This page follows a 66-residue minibinder against a DUF4332 domain-containing protein from Cyanophyceae. Edits were tried one after another, each on the best design so far, called the current lead. Structures and outcomes alike are computed, not measured: each change in binding reflects how a structure prediction model rated that variant's interface.

Target sequence: MKFSTTSQTCSSLNFPIDQLPALSTEDCQKLKDHAITNTCTLLQKAGRNKAQKEELAIALGVRFQLLTKWIAFADLARIPAVGCQHCGVIVHSGIVSVEQLAQTPLDKLHKQIMRLQVQNFNRADLCPDIGEMSIWIKQAQQLMTKKIRAVI

Starting design: QELSFEELFDKGLEIFIEAFENGDEEEYDEKLEERKKKISESQLRELDEYFEEYRDNFRRFRRSRQ

This is the structural model for those sequences.
């Protein structure tokens, strides 16, 4: 068995596209048919402005609002502590980008997510704790100032 | 027929995301008011706090960019 001891943990996350929350099998196939097989490729093809996203939605045959929601998931999933596990709850709290999360006060984020978890799941005990949310914000800020910021 | 809480919530989120992308808070208000006409008062009461928090997020983000 061969093991390398020289690798460092990567800070940037990239997921197979089928790990996005609430992506139907049909919509997943539309993305794959257009060579969008991972979250980083989705962000790259979506571009930086509305017109590019609208063109992509037309090419995929999906509603613009739905595509924009997937883009928000993929953007937030770049944050190591968030990934595909937590991007959904963050977007449903009304925070739709790493940039927006990076400037969201911790107490505001915590209140919004607690309200969501109580209303939807009636399980406040399943909510990520405030310490975990603090890490999300810190890592979002690191991405905004950092060596892995993509210029598109 | 009544849509579930999740379905109504998702529709409001989609309106917010589009308006946020456009930078147009009035679009959010107008489209959200049209949606609200199609839901019951009890469902609206449950959802209204989320929709107001979205508006606050919109305004906060815009101010922080100044």

The starting design was modelled with two of its helices and the loop after them against the target. Helix 1 carried a greasy stripe, F5, F9, L13, F16, I17 and F20, which ran along target residues such as H92, L116, T68, K69 and V96. Acids flanked that stripe: E14 formed salt bridges with target R63 and K69, and E21 formed one with target K53. Helix 3 brought more acids, with E49 facing target R115 and E53 and D56 facing target K108. Y50, Y54 and N57 on the same helix hydrogen-bonded to the target's backbone. In the loop, F61 lay against target E99, Q100 and Q103, while R65 paired with target E99.

## Design 1: E18Q + N57S

The E18Q + N57S variant's grip on the target was predicted to be much looser than before, so the starting design stayed the current lead. In that lead, E18 in helix 1 touched target F64 and hydrogen-bonded to target Q65. N57 in helix 3 hydrogen-bonded to the backbone of target S93 and G94 and to the side chain of target K108. The model found no dependable placement for the variant, so its new contacts cannot be read. Serine is shorter than asparagine and may not have spanned the same partners, but the pair was not separated.

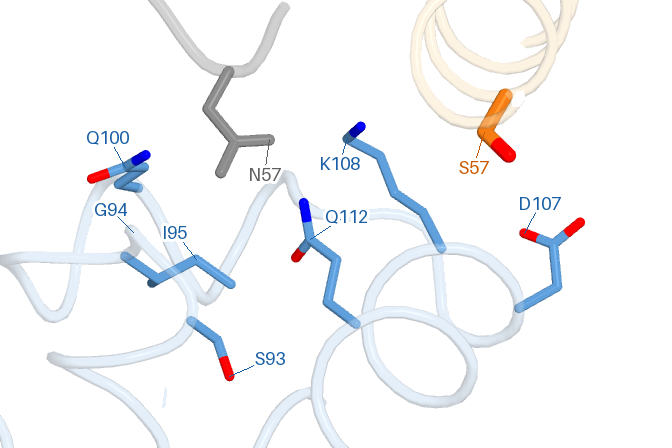
N57S, with the old side chain in gray, the new one in orange and target residues including S93, G94 and K108 in blue, the variant being laid onto the earlier design's pose. Each close-up shows one of several predicted models, with close polar atoms joined by dashes; only those that persist from model to model count as bonds in the text.

## Design 2: L13M

For binding to the target, L13M was predicted to be very harmful, and the starting design remained the current lead. L13 sits in the middle of helix 1, where it was packed against target V91 and H92. With methionine there, the model could not settle how the binder sat. Methionine is also hydrophobic and similar in size, so a loss of greasiness does not explain the result; the contacts leave the cause open.

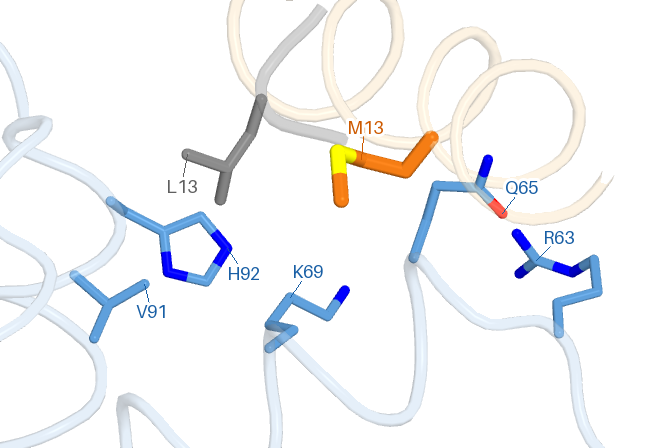
L13M beside target V91, H92 and K69, laid onto the earlier design's pose.

## Design 3: L13I

Adding L13I to the binder was expected to make binding much weaker, and the starting design was kept. The same leucine, resting on target V91 and H92, was exchanged this time for a side chain with the same number of atoms but branched closer to the backbone. Again no reliable docked arrangement came out. Since methionine and isoleucine are both hydrophobic, the position seems to be sensitive to side-chain shape, though that is an inference from two substitutions.

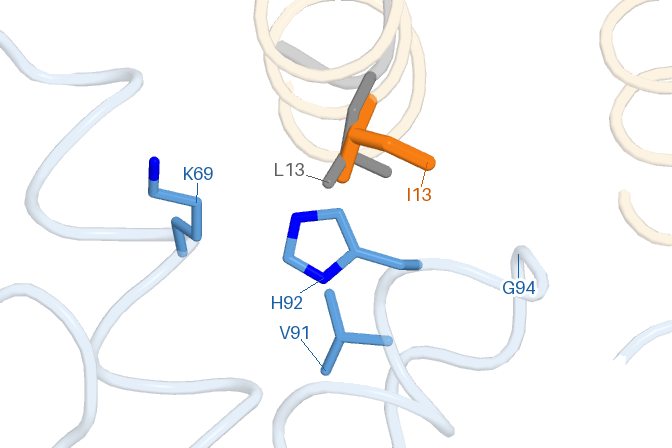
L13I beside target K69, V91, H92 and G94.

## Design 4: F61M + R65H

The effect of F61M + R65H on binding was predicted to be strongly detrimental, so the starting design still led. Both positions lie in the loop after helix 3. F61 had covered target E99, Q100 and Q103, and R65 had formed a salt bridge with target E99. The variant gave no trustworthy pose in which to look for replacements. Histidine usually carries less positive charge than arginine, which may have weakened the pairing with E99, but the share of each substitution is unknown.

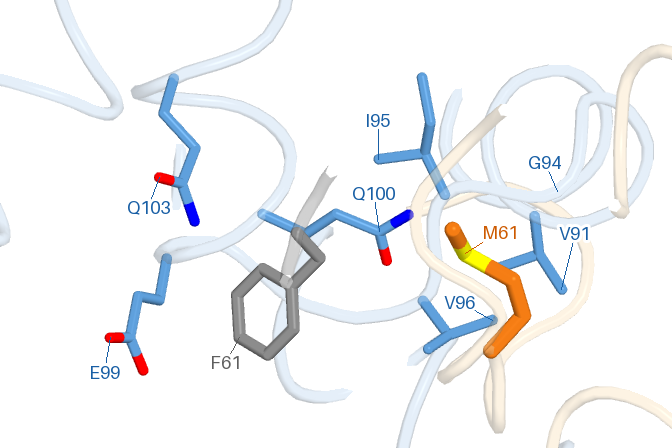
F61M near target E99, Q100 and Q103, laid onto the earlier design's pose.

## Design 5: F20T + Y54R

Consider F20T + Y54R. Relative to the current lead, this binder's predicted affinity for the target was greatly lowered, and the starting design was retained. F20, in helix 1, had packed on target V96 and Q100. Y54, in helix 3, had hydrogen-bonded to the backbone of target H92 and lain against target S93 and G94. The modelled complex lost its definition with both changed. Both substitutions removed an aromatic ring from the interface, which probably cost contact area, though nothing here says which mattered more.

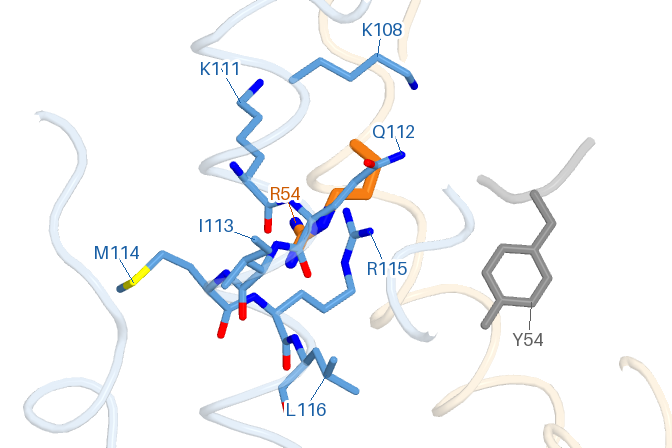
Y54R, laid onto the earlier design's pose, with target residues including K108, K111 and R115.

## Design 6: F16H + F61L

The F16H + F61L variant's grip on the target was predicted to be much looser than before, leaving the starting design as the current lead. F16 in helix 1 had sat against target G94, and F61 in the loop against target E99, Q100 and Q103. No usable pose emerged for the variant. Histidine is more polar than phenylalanine and may suit a packed spot less well, but F61L was changed alongside it and could equally have contributed.

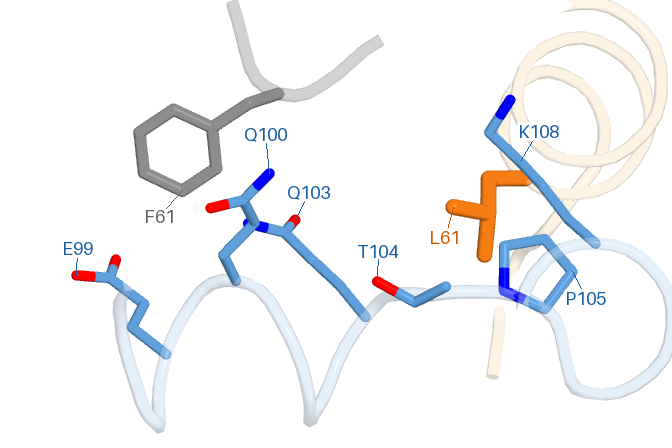
F61L near target E99, Q100, Q103 and P105, laid onto the earlier design's pose.

## Design 7: E14M + N57Y

For binding to the target, E14M + N57Y was predicted to be very harmful; the starting design stayed in front. E14, in helix 1, had formed salt bridges with target R63 and K69 and packed on target Q65. N57, in helix 3, had bonded to the backbone of target S93 and G94 and to target K108. The model was left without a convincing complex. Methionine has no charge to offer the two basic residues, a likely cost, while tyrosine is far bulkier than asparagine. The two effects could not be told apart.

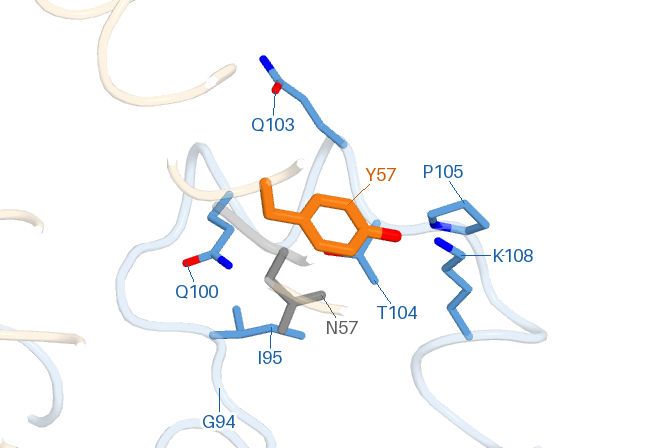
N57Y beside target G94, Q103, P105 and K108.

## Design 8: E53Y + F61S

Adding E53Y + F61S to the binder was expected to make binding much weaker, and the starting design was carried on. E53 in helix 3 had paired with target K108, while F61 in the loop had covered target E99, Q100 and Q103. Neither residue's new surroundings could be read with any confidence. Tyrosine lacks the negative charge that had faced K108, and serine is much smaller than phenylalanine, so either change could plausibly have hurt.

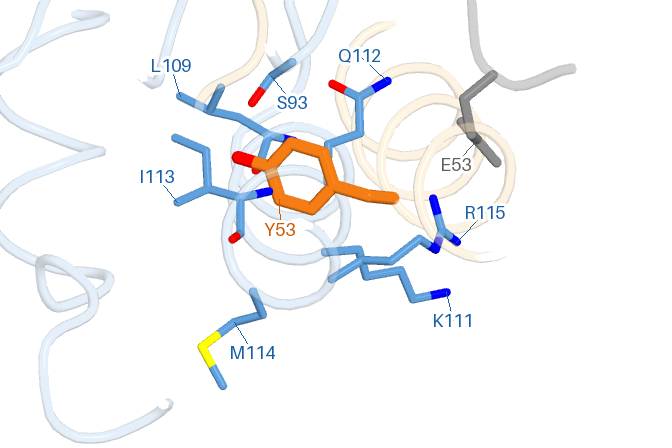
E53Y, laid onto the earlier design's pose, with target residues including K111, Q112 and R115.

## Design 9: F5E + F16R

The effect of F5E + F16R on binding was predicted to be strongly detrimental, and the starting design held its place. Both residues belong to the greasy stripe of helix 1: F5 had packed on target N120 and F16 on target G94. The variant's position on the target came out too uncertain to interpret. Each substitution put a charged side chain where a hydrophobic ring had been, which probably disfavored burial, but the pair did not show which one did the damage.

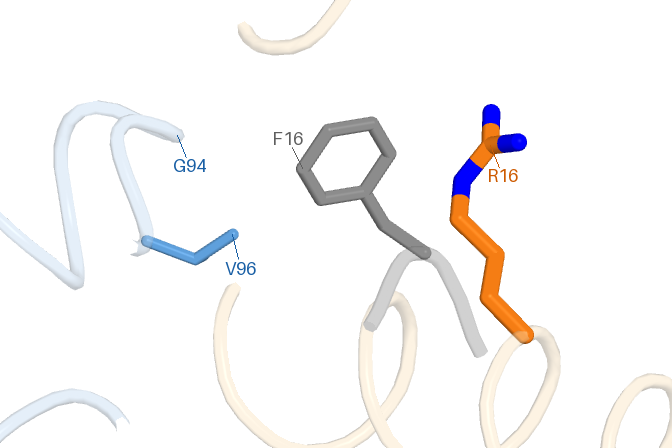
F16R beside target G94 and V96, laid onto the earlier design's pose.

## Design 10: K11L

Consider K11L. Relative to the current lead, this binder's predicted affinity for the target was greatly lowered, so the starting design remained. K11 lies in helix 1 but had made no steady contact with the target. After the substitution the model no longer placed the binder reliably. The contacts do not explain this: there was no interaction to lose, and only the size of the predicted drop shows that the position mattered.

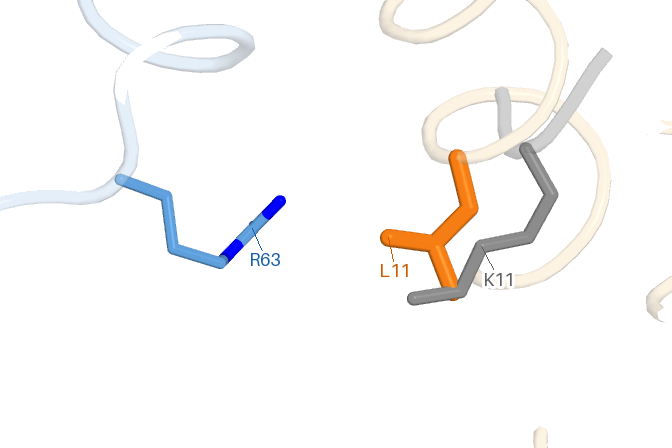
K11L, with target R63 drawn nearby.

## Design 11: E53Y

The E53Y variant's grip on the target was predicted to be much looser than before, and the starting design was still the current lead. This was the helix 3 substitution from design 8, now without F61S. It removed the salt bridge between E53 and target K108, and no steady pose replaced it. E53Y was therefore enough to cause a large predicted loss by itself, probably in part because tyrosine carries no negative charge. What F61S had added in design 8 stayed unknown.

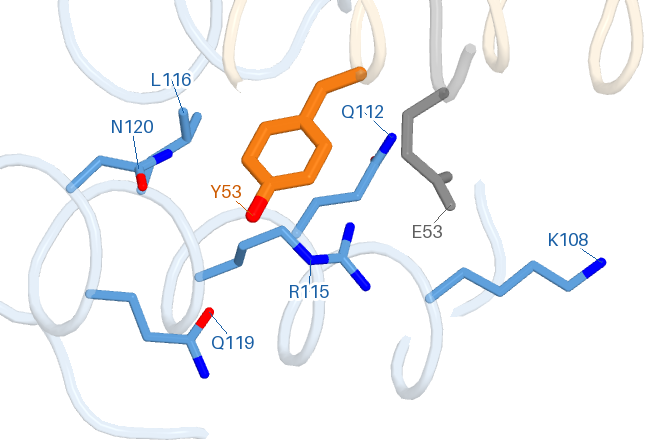
E53Y beside target K108, Q112, R115 and neighboring residues.

## Design 12: D10E + E14D

For binding to the target, D10E + E14D was predicted to be beneficial, and this variant became the current lead. D10 in helix 1 had only hydrogen-bonded to target H92. As glutamate it kept that bond, packed on H92 and gained a salt bridge with target K69. D14, one side-chain carbon shorter than the glutamate it replaced, held its salt bridge with K69 but lost R63 and Q65. Elsewhere, I17 lost its packing on target V96, and N57 its bond to the backbone of target S93. Two acids now faced K69 instead of one, a plausible source of the gain, which belongs to the pair.

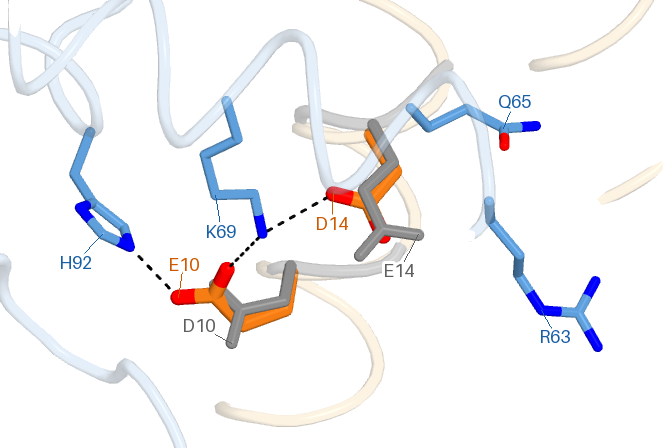
D10E and E14D beside target R63, Q65, K69 and H92.

## Design 13: D14N

Adding D14N to the binder was expected to make binding much weaker, so D10E + E14D stayed the current lead. D14 had formed a salt bridge with target K69. Asparagine is nearly the same size as aspartate but uncharged, and with it the model lost its firm placement. Because this was a single substitution that changed little besides charge, it suggests that the negative charge at position 14 was what counted.

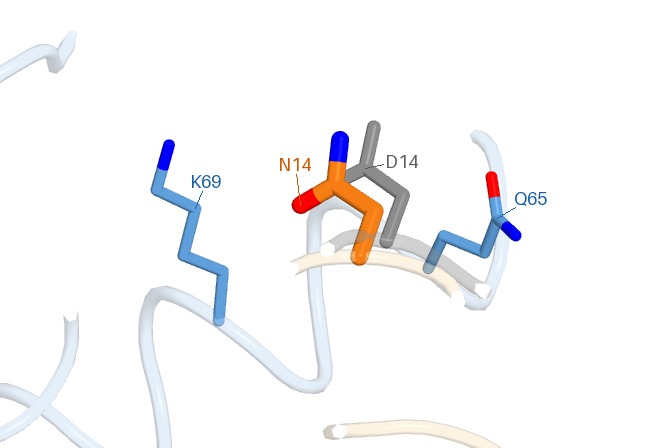
D14N beside target Q65 and K69.

## Design 14: E10Y + F61L

The effect of E10Y + F61L on binding was predicted to be strongly detrimental, and the lead did not change. E10 had held a salt bridge with target K69 and had both bonded to and packed on target H92. F61 had covered target E99, Q100 and Q103. The variant's contacts could not be established. Tyrosine could not have kept the charge pairing with K69, a probable cost, but F61L was present too and its share was not isolated.

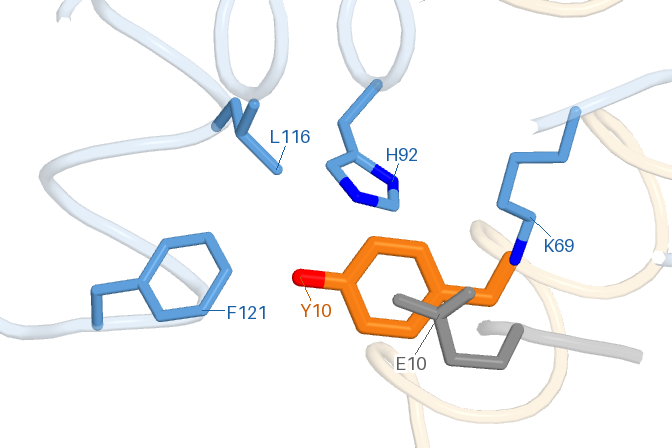
E10Y beside target K69, H92, L116 and F121.

## Design 15: Y54Q + S64E

Consider Y54Q + S64E. Relative to the current lead, this binder's predicted affinity for the target was greatly lowered, and D10E + E14D was kept. Y54 in helix 3 had bonded to the backbone of target H92 and packed on target S93 and G94. S64 in the loop had bonded to and packed on target Q103. No clear arrangement survived. S64E placed a negative charge in a loop that lies near target E99, so repulsion is possible, as is the loss of the tyrosine ring.

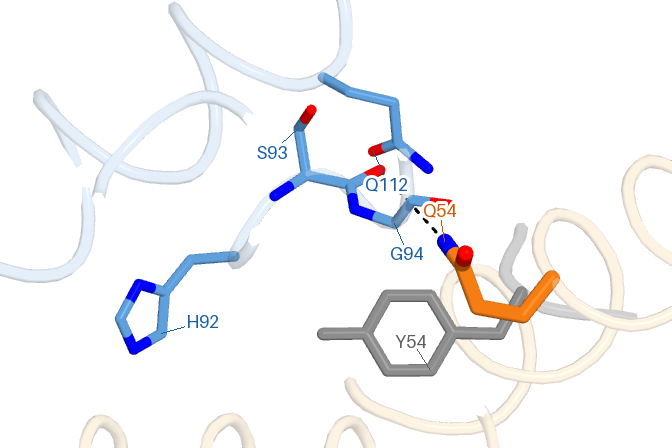
Y54Q beside target H92, S93, G94 and Q112.

## Design 16: Y50L

The Y50L variant's grip on the target was predicted to be about as tight as before, so the current lead was not replaced. Y50 in helix 3 had bonded to the backbone of target R115 and to target N120, and had packed on R115, L116 and N120. Leucine kept only the packing on L116. In the loop, R62's backbone gained a hydrogen bond to target Q103, and S64 gained bonds to target E99 through both backbone and side chain. Those gains may have offset the lost tyrosine contacts.

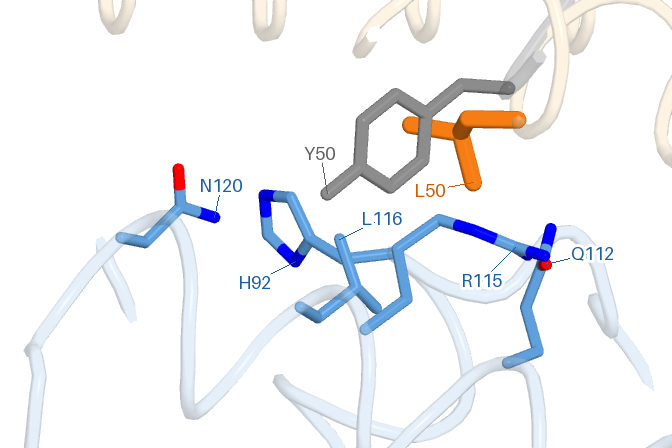
Y50L beside target H92, Q112, R115, L116 and N120.

## Design 17: N57Y

For binding to the target, N57Y was predicted to be very harmful, and D10E + E14D remained in the lead. N57 in helix 3 had bonded to the backbone of target G94 and to target K108. With tyrosine there, the model reached no settled pose. Here the substitution stood alone, so it was sufficient for a large predicted loss in this lead. Tyrosine's bulk is a likely reason. The part played by E14M in design 7 was still open.

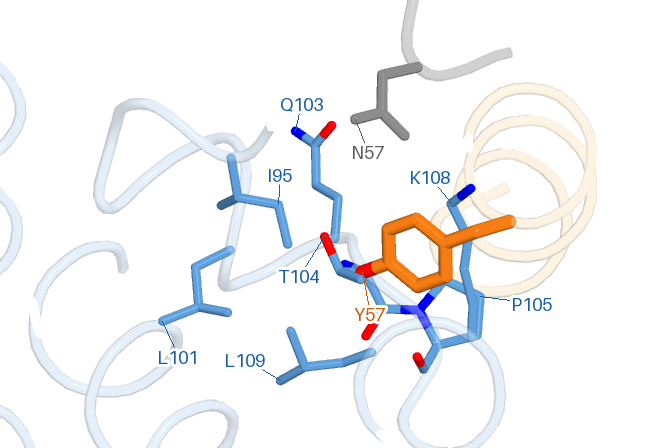
N57Y, laid onto the earlier design's pose, with target residues including Q103, P105 and K108.

## Design 18: E49P

Adding E49P to the binder was expected to make binding tighter, and the variant became the current lead. E49 in helix 3 had packed on target R115 and formed a salt bridge with it; proline kept the packing and gave up the charge pairing. F5 gained contact with target Q119, and the backbones of R62 and S64 gained bonds to target Q103 and E99. Similar loop bonds had appeared with Y50L without a predicted gain, so the contacts do not fully explain the improvement.

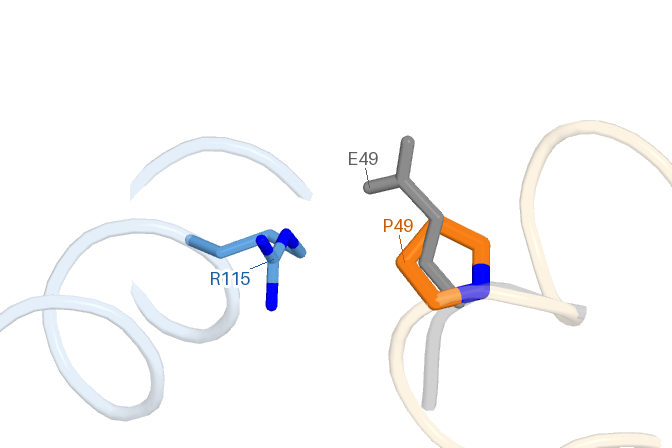
E49P beside target R115.

## Design 19: E53D

The effect of E53D on binding was predicted to be roughly neutral, so the E49P design stayed the current lead. E53 had formed a salt bridge with target K108 and packed on target Q112. Aspartate kept the packing but paired with target R115 instead, and N57 regained its bond to the backbone of target S93. Either acid found a basic partner here, which may be why the shorter one cost little.

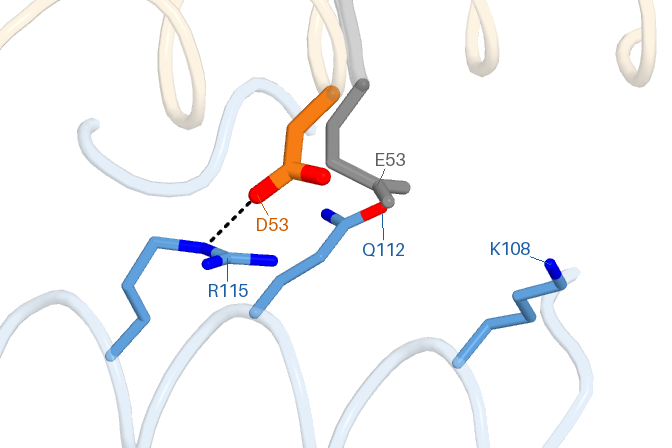
E53D beside target K108, Q112 and R115.

## Where the lead ended

The best design overall was the starting sequence with D10E + E14D + E49P, predicted to bind far better than the start.

Final design: QELSFEELFEKGLDIFIEAFENGDEEEYDEKLEERKKKISESQLRELDPYFEEYRDNFRRFRRSRQ

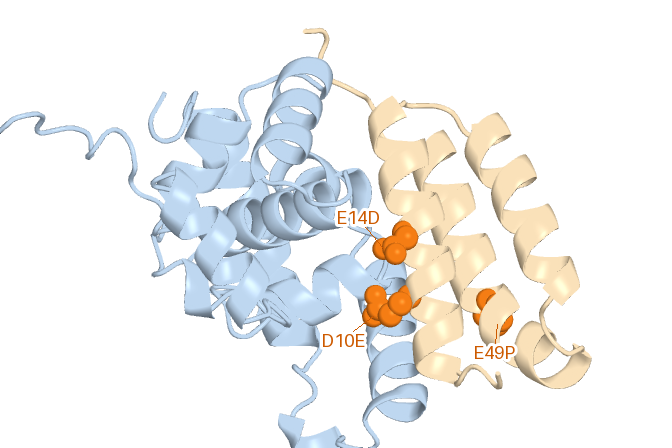
The whole final complex, with the target in pale blue, the binder in pale orange and the side chains that differ from the start as orange spheres.

## What this target wants from a binder

The predictions favor acids opposite the target's basic residues. Position 14 needs a negative charge toward K69: glutamate and aspartate both served, while asparagine alone brought a large predicted loss. Glutamate at 10 adds a second acid there, though its benefit was seen only together with E14D. At 53, glutamate or aspartate works and tyrosine does not. An acid is not needed everywhere, since proline at 49 was favored despite losing a salt bridge with R115.

Along helix 1, the predictions favor keeping leucine at 13, where even methionine and isoleucine failed, and keeping the phenylalanines at 5, 16 and 20. Polar or charged replacements at those three failed only in pairs, so the evidence there is weaker. K11 is also best left alone, for reasons the contacts do not show.

On helix 3, position 57 wants a small polar side chain that can reach the backbone around G94. Tyrosine is one to avoid, and serine failed only alongside E18Q. Tyrosine at 54 looks worth keeping, again on paired evidence, while position 50 tolerates leucine. In the loop, F61 covers E99, Q100 and Q103. Every replacement tried there came with another edit, so keeping the phenylalanine is the cautious choice, not a proven need.